Mutational analysis of a nanobody against a Legionella peptide synthase

The target was a peptide synthase from Legionella quinlivanii, possibly a single domain of it, with the sequence: MNTQQFNTLIADEEIPDGLIDSLQKCWLELFNSTSIDLNESFFHLGADSITVLKLLFRIQQQFGIRLVFRDIFENPTINLQAHLIKCKTHELS

The site was a mostly helical surface mixing hydrophobic, polar and basic side chains. The starting binder was a 114-residue nanobody: QVQLQESGGGLVQAGGSLRLSCAASGSSISNYLAGWYRQAPGKQREFVAISIDDRAAYAGSVKGRFTISRDNAKNTVYLQMNSLEPEDTAVYYCNVDTGTGDYWGQGTQVTVSA

Predicted starting complex, target first:
């Protein structure tokens, strides 16, 4: 198995099942939408500071990860936030 | 699994006050995000106030006039509304966010006459 195949297999095996799905469900509920692209910006969807606060609360409740407003501004997409949550979960373990 | 019942709405003259109550049952809401939203006829529902931990946040249009509070012994959330204006006329809804779901009451009508 070459290095590229190895990295692909590790990435697939290290991605928590359902993290993206859970986070996407949260965004769909916050924006009252039926579909959001995984690379769509939280702020392009019309989010304000209350929307960010609700997102932070839901992330804390669902994943046990306490994020701050800056984390959302720097990671404005579902994909970026999922990666951040995965990294923070690893740091706590 | 959380049921919410609002009360305390009614008709009041501009400048008056009302206190809304939201009684929760089914489980304790002390650790959840609780809030108030309102919807005027023909408009989308809009944020009014939320309470999380010992903090609160308010919509700009009600800041300084409305106060959200909790009584955990009664599993109840309150909205004290002072200096009411006709623009505050709406159905007020209680909301509890458990982190995995949203729960809503059926609403209580507040009507502010000039």
């Amino acid at each position: 198995m070459n290095t590229q195949q190895f990295n692909t297999l590790i990435a697939d095996e290290e991605i928590p099942d359902g993290l993206i799905d859970s986070l996407q469900k949260c965004w769909l509920e916050l924006f009252n939408s039926t579909s959001i692209d995984l690379n769509e910006s939280f702020f392009h969807l019309g989010a304000d500071s209350i929307t960010v606060l609700k997102l932070l609360f839901r992330i804390q409740q669902q994943f046990g990860i306490r994020l701050v407003f800056r984390d959302i501004f720097e990671n404005p997409t579902i994909n970026l936030q999922a990666h951040l949550i995965k990294c923070k979960t690893h740091e706590l373990s | 699994q959380v049921q919410l019942q609002e009360s305390g709405g009614g008709l009041v003259q501009a400048g008056g006050s009302l206190r809304l109550s939201c009684a929760a049952s089914g489980s304790s809401i002390s650790n959840y995000l609780a809030g108030w939203y309102r919807q005027a006829p023909g408009k989308q529902r809009e944020f009014v106030a939320i309470s999380i931990d010992d903090r609160a946040a308010y919509a700009g249009s009600v800041k300084g006039r409305f106060t959200i509070s909790r009584d955990n012994a009664k599993n109840t959330v309150y909205l004290q509304m002072n200096s009411l204006e006709p623009e505050d006329t709406a159905v007020y809804y209680c909301n509890v966010d458990t982190g995995t779901g949203d729960y809503w009451g059926q609403g209580t009508q507040v009507t502010v006459s000039a």

Residues are numbered sequentially along each chain, not by an antibody scheme. All structures and outcomes were computed rather than measured. Initially, binder L33 and I52 lay against target F57, framework F47 met target I50, and binder D97 paired with target K54 and R58. Each mutant was made from, and compared with, the best design so far, called the incumbent.

1. Y32L/G101D was predicted to be harmless but no improvement, and was not kept. Binder Y32 in CDR1 had only grazed target F57, as G101 in CDR3 had target R58. The mutant could not be placed reliably, so the apparent tolerance remained uncertain.

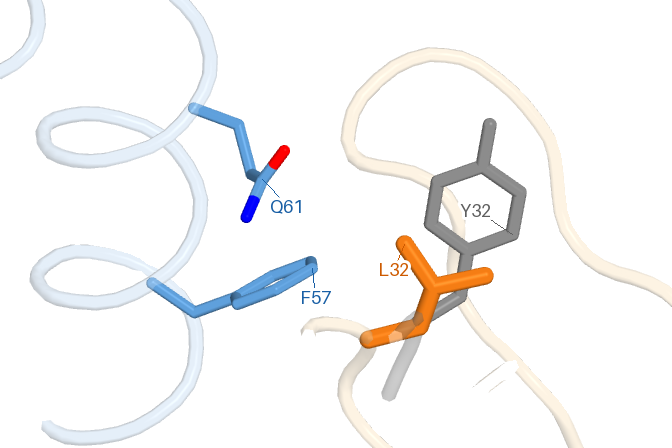
Y32L near target F57 and Q61, with the old side chain gray, the new one orange and target residues blue. Throughout, dashed lines are the polar contacts of just the one model drawn; the description keeps to bonds found in a majority of the models.

2. D97G was predicted to be harmful. In CDR3, the aspartate had formed salt bridges with target K54 and R58 and rested against F57 and R58. Removing the side chain presumably forfeited this support, although the mutant's pose was too uncertain to confirm it.

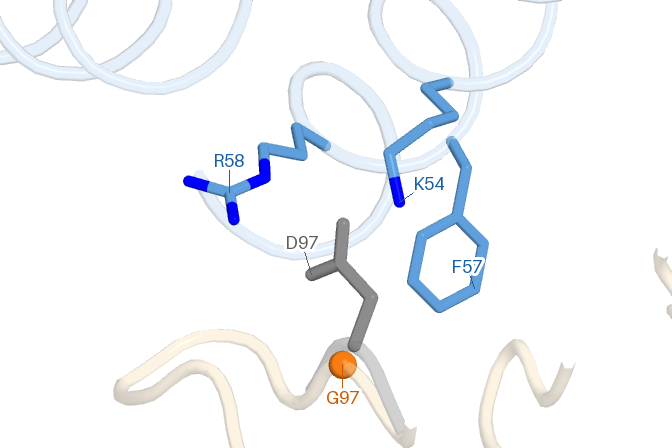
D97G laid onto the earlier pose, with target K54, F57 and R58.

3. N31E came out as neutral in the prediction, and the incumbent stayed. Both asparagine and glutamate at this CDR1 position merely brushed target F57 and Q61, so the added charge apparently found no partner.

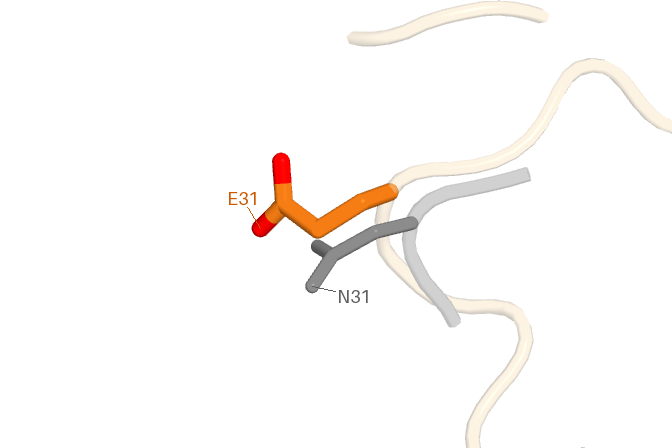
N31E, with no target residue close enough to be drawn.

4. L33F/I50N/T100V was computed to be harmful. Binder L33 had packed against target K54 and F57, whereas binder I50 and T100 had made only marginal contact. Phenylalanine may have fitted poorly in place of leucine, but without a dependable pose or separate mutants the cause remained open.

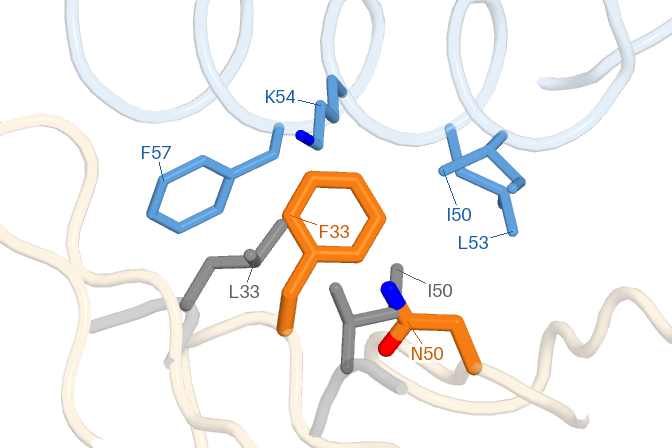
L33F/I50N beside target I50, L53, K54 and F57.

5. D97T was predicted to be helpful and became the incumbent. Threonine gave up both salt bridges but packed against target K54 and R58. Binder I50 settled onto target I50, and a backbone hydrogen bond from binder T98 to target R58 appeared as that from binder G99 to target Q62 disappeared. Together with D97G, this suggested that position 97 benefited from a side chain able to pack, and did not require a charge.

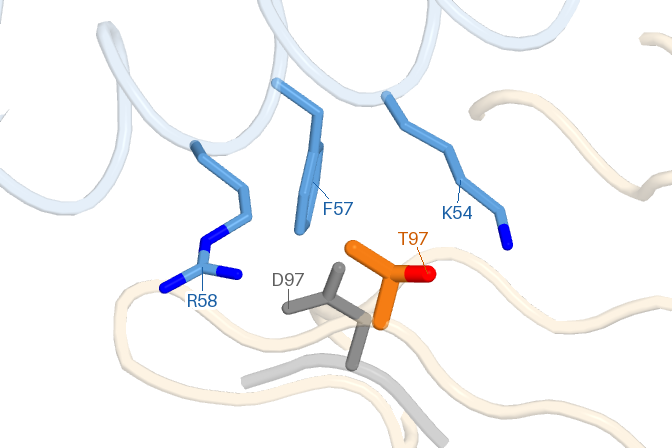
D97T beside target K54, F57 and R58.

6. I50A/I52L, in CDR2, was predicted to be very helpful and was carried forward. The pose shifted: alanine barely reached target I50 and L53, while leucine spanned target L53, L56 and F57, where isoleucine had engaged only L53. Binder L33 also gained target L53, and binder D53 formed a salt bridge with target R66, although binder R55 came near that same positive charge. Binder N95 and T97 lost their hold on target K54, and T97 on R58. The smaller residue at 50 may have let L52 seat on the helix's hydrophobic face.

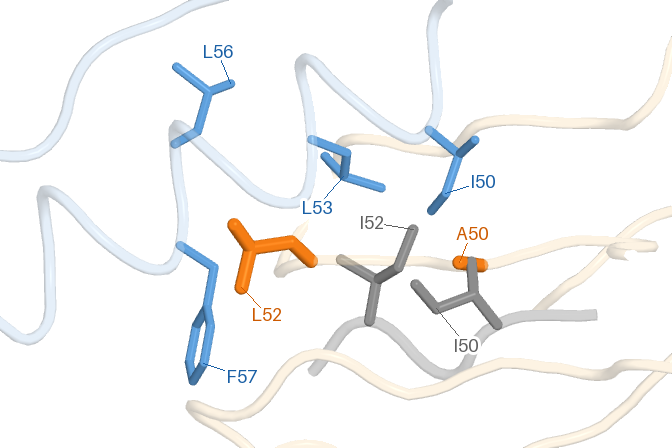
I50A/I52L with target I50, L53, L56 and F57.

7. For D53Y, the predicted effect was harmful. Tyrosine lay against target Q60 and R66 but removed the salt bridge to R66. The new packing apparently did not repay that loss, perhaps because binder R55 still placed a positive charge nearby.

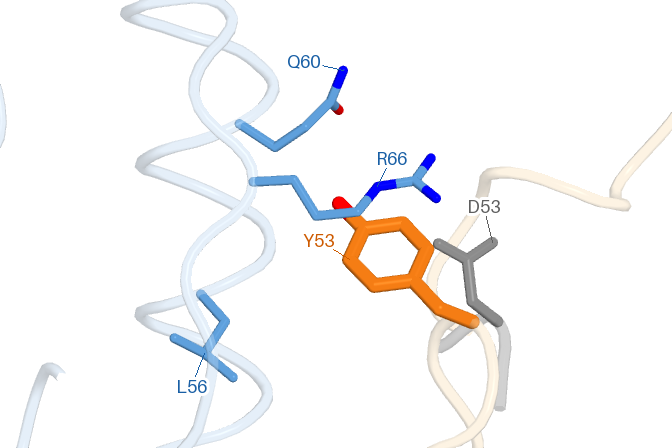
D53Y with target L56, Q60 and R66.

8. A50I/D53N/T97D was predicted to be very harmful. Isoleucine packed against target I50 and L53, asparagine traded the R66 salt bridge for a hydrogen bond to target Q60, and aspartate paired with target R58. Despite further gains elsewhere, binder L33 lost target L53 and K54, and binder L52 lost target L53. The new contacts seemingly could not offset the loosened leucines, though no single mutation could be blamed.

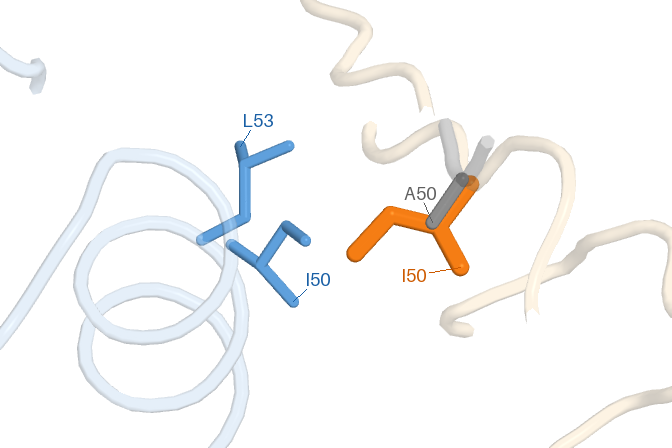
Binder A50I beside target I50 and L53.

9. N31Y/L52P/T98V was strongly harmful by prediction. Binder N31 and T98 had been peripheral, while L52 had covered target L53, L56 and F57. Proline, which shortens the side chain's reach and constrains the backbone, was the likeliest cause, but no trustworthy pose was available to check this.

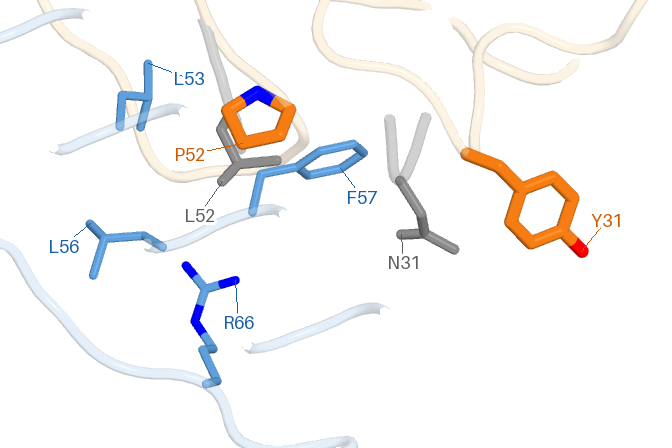
N31Y/L52P with target L53, L56, F57 and R66.

10. R55M was computed to be helpful and was adopted. The CDR2 arginine had touched target F69 and hydrogen-bonded to the L67 backbone, but sat close to target R66. Methionine instead nestled among target L53, L56, V68 and F69, probably relieving repulsion while covering a nonpolar patch. Binder N31 gained a hydrogen bond to target R66, and binder A57 picked up target L53 as binder L52 released it.

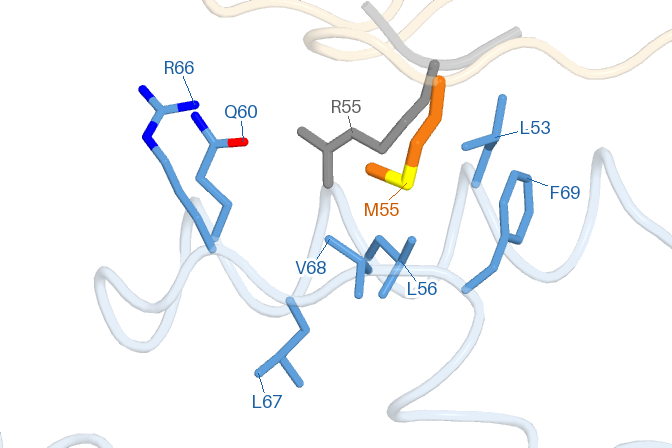
R55M among target L53, L56, R66, L67, V68 and F69.

11. A57F was predicted to be very harmful. The CDR2 alanine had fitted against target S49, I50 and L53, of which phenylalanine retained only L53. The pose moved, creating hydrogen bonds to target K54 and R58 but breaking those from binder N31 to target Q60 and R66, and parting binder L52 from target L56. The ring was probably too large for this close approach.

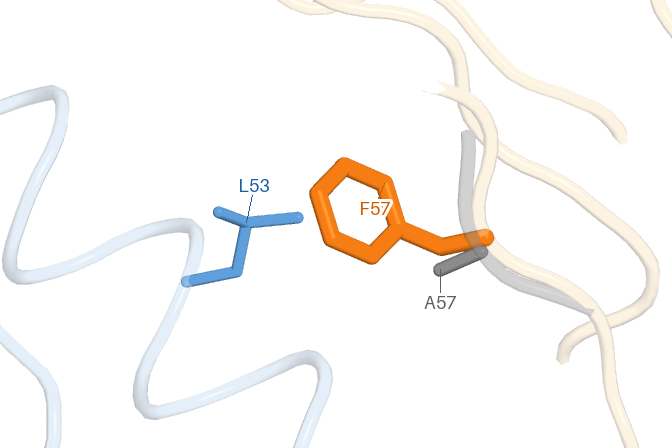
A57F near target L53, with the old binder laid onto the new pose.

12. A50I alone was harmful in the prediction. Isoleucine made fuller contact with target I50 and L53 than alanine had, yet binder L33 and A57 both lost target L53. This isolated reversion suggested that bulk at binder position 50 held neighbouring residues off the helix.

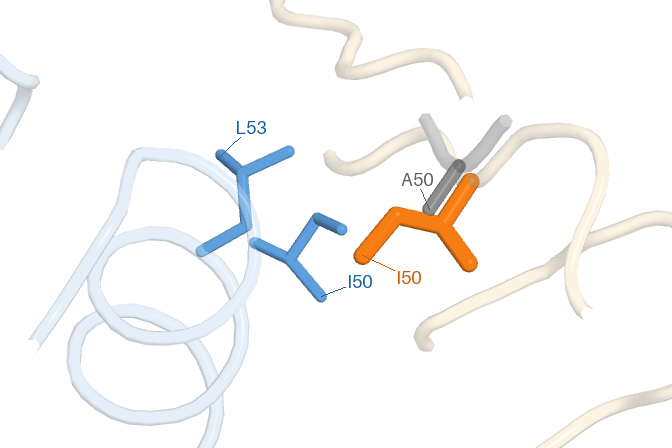
Binder A50I with target I50 and L53.

13. Y32L/S51D/D53W was predicted to be helpful and replaced the incumbent. Binder L32 preserved the packing on target F57, and position 51 still scarcely met target L53. Tryptophan exchanged the salt bridge for contact with target L56, Q60 and R66. Binder L52 regained target L53, while binder N31, M55 and A57 lost contacts with target Q60, L53 and I50, respectively. The broad indole plausibly contributed, reaching L56 as tyrosine had not, but it was never tested alone, and binder R55 had since been replaced.

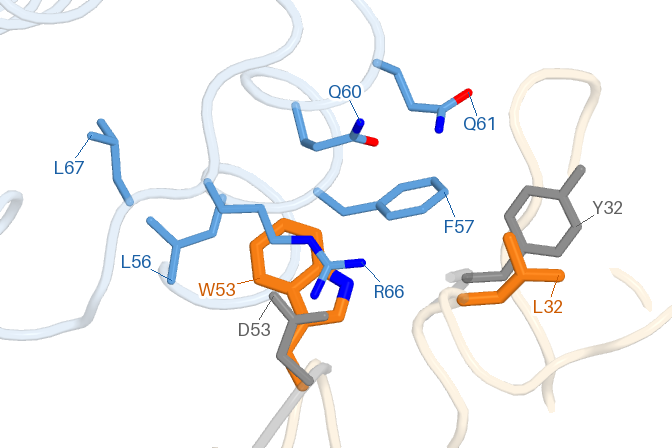
Y32L/D53W with target L56, F57, Q60 and R66.

14. L52A had a very harmful predicted effect. Contact with target L53, L56 and F57 dwindled to a slight touch on L53, and new packing of binder W53 against target F57 did not compensate. This single mutation pointed to L52 as a central hydrophobic anchor.

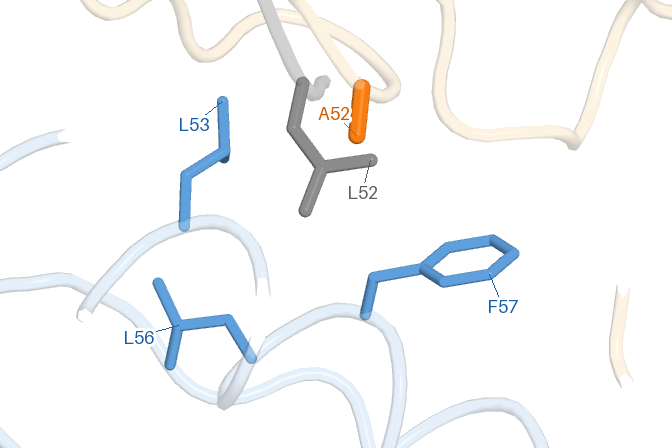
L52A facing target L53, L56 and F57.

15. L52Q/W53N/T97D was predicted to be harmful. Glutamine kept target L53 and F57 and hydrogen-bonded to Q60 and the F57 backbone. Asparagine also bonded to target Q60, and aspartate formed a salt bridge with target R58. However, binder positions 52 and 53 both lost target L56. Polar groups must shed water to pair at an interface, so the new bonds may have been worth less than the packing they replaced.

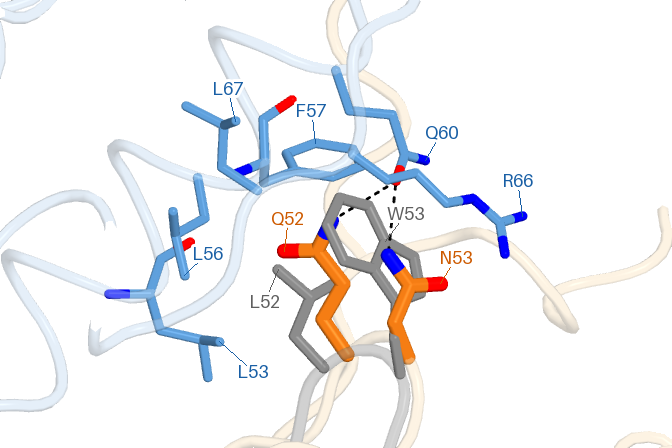
L52Q/W53N with target L53, L56, F57, Q60 and R66.

16. A56W was computed to be harmless, without benefit, and was not retained. Like alanine, tryptophan only skimmed target L53 and F69, suggesting that this CDR2 side chain pointed away from the interface.

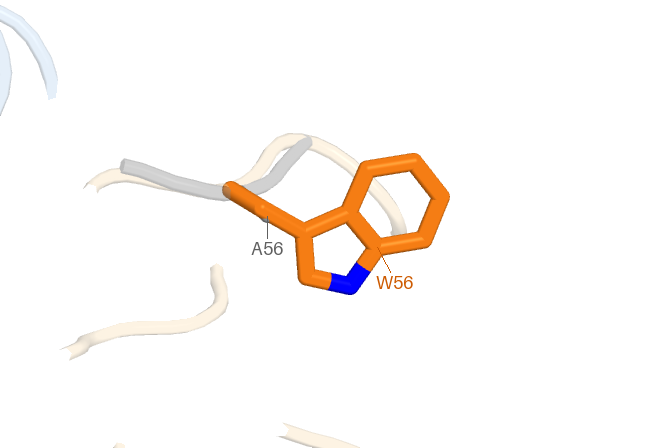
A56W, with no target residue near enough to be drawn.

The best design overall was mutant 13, which carried Y32L/I50A/S51D/I52L/D53W/R55M/D97T. It was predicted to be far better than the start, with a confidently modelled interface. Its sequence was: QVQLQESGGGLVQAGGSLRLSCAASGSSISNLLAGWYRQAPGKQREFVAADLWDMAAYAGSVKGRFTISRDNAKNTVYLQMNSLEPEDTAVYYCNVTTGTGDYWGQGTQVTVSA

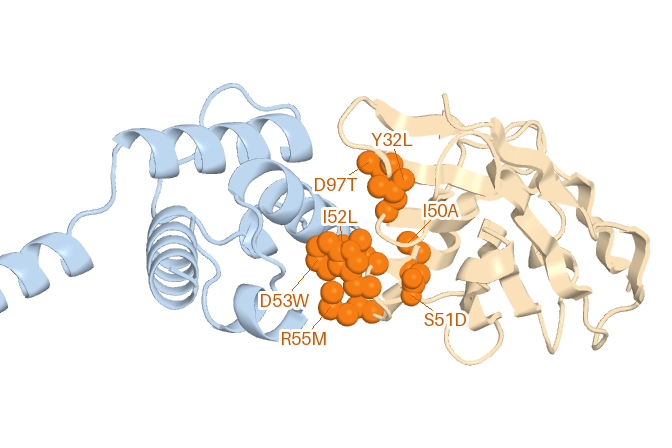
The final complex, with the target pale blue, the binder pale orange and side chains differing from the start as orange spheres.

Overall, the predictions favored hydrophobic coverage of target L53, L56 and F57, extending to V68 and F69. Binder CDR2 carried much of this, with leucine at 52, methionine rather than arginine at 55 and, less certainly, tryptophan at 53. Around them, binder L32, L33 and T97 rested on target F57, binder F47 covered target I50, and binder N31 hydrogen-bonded to target R66. Alanine was preferred at binder positions 50 and 57, probably because it allowed a close approach. The predictions disfavored bulk at those two positions, truncation at 52 or 97, and combinations that gained polar bonds at the expense of the central nonpolar packing.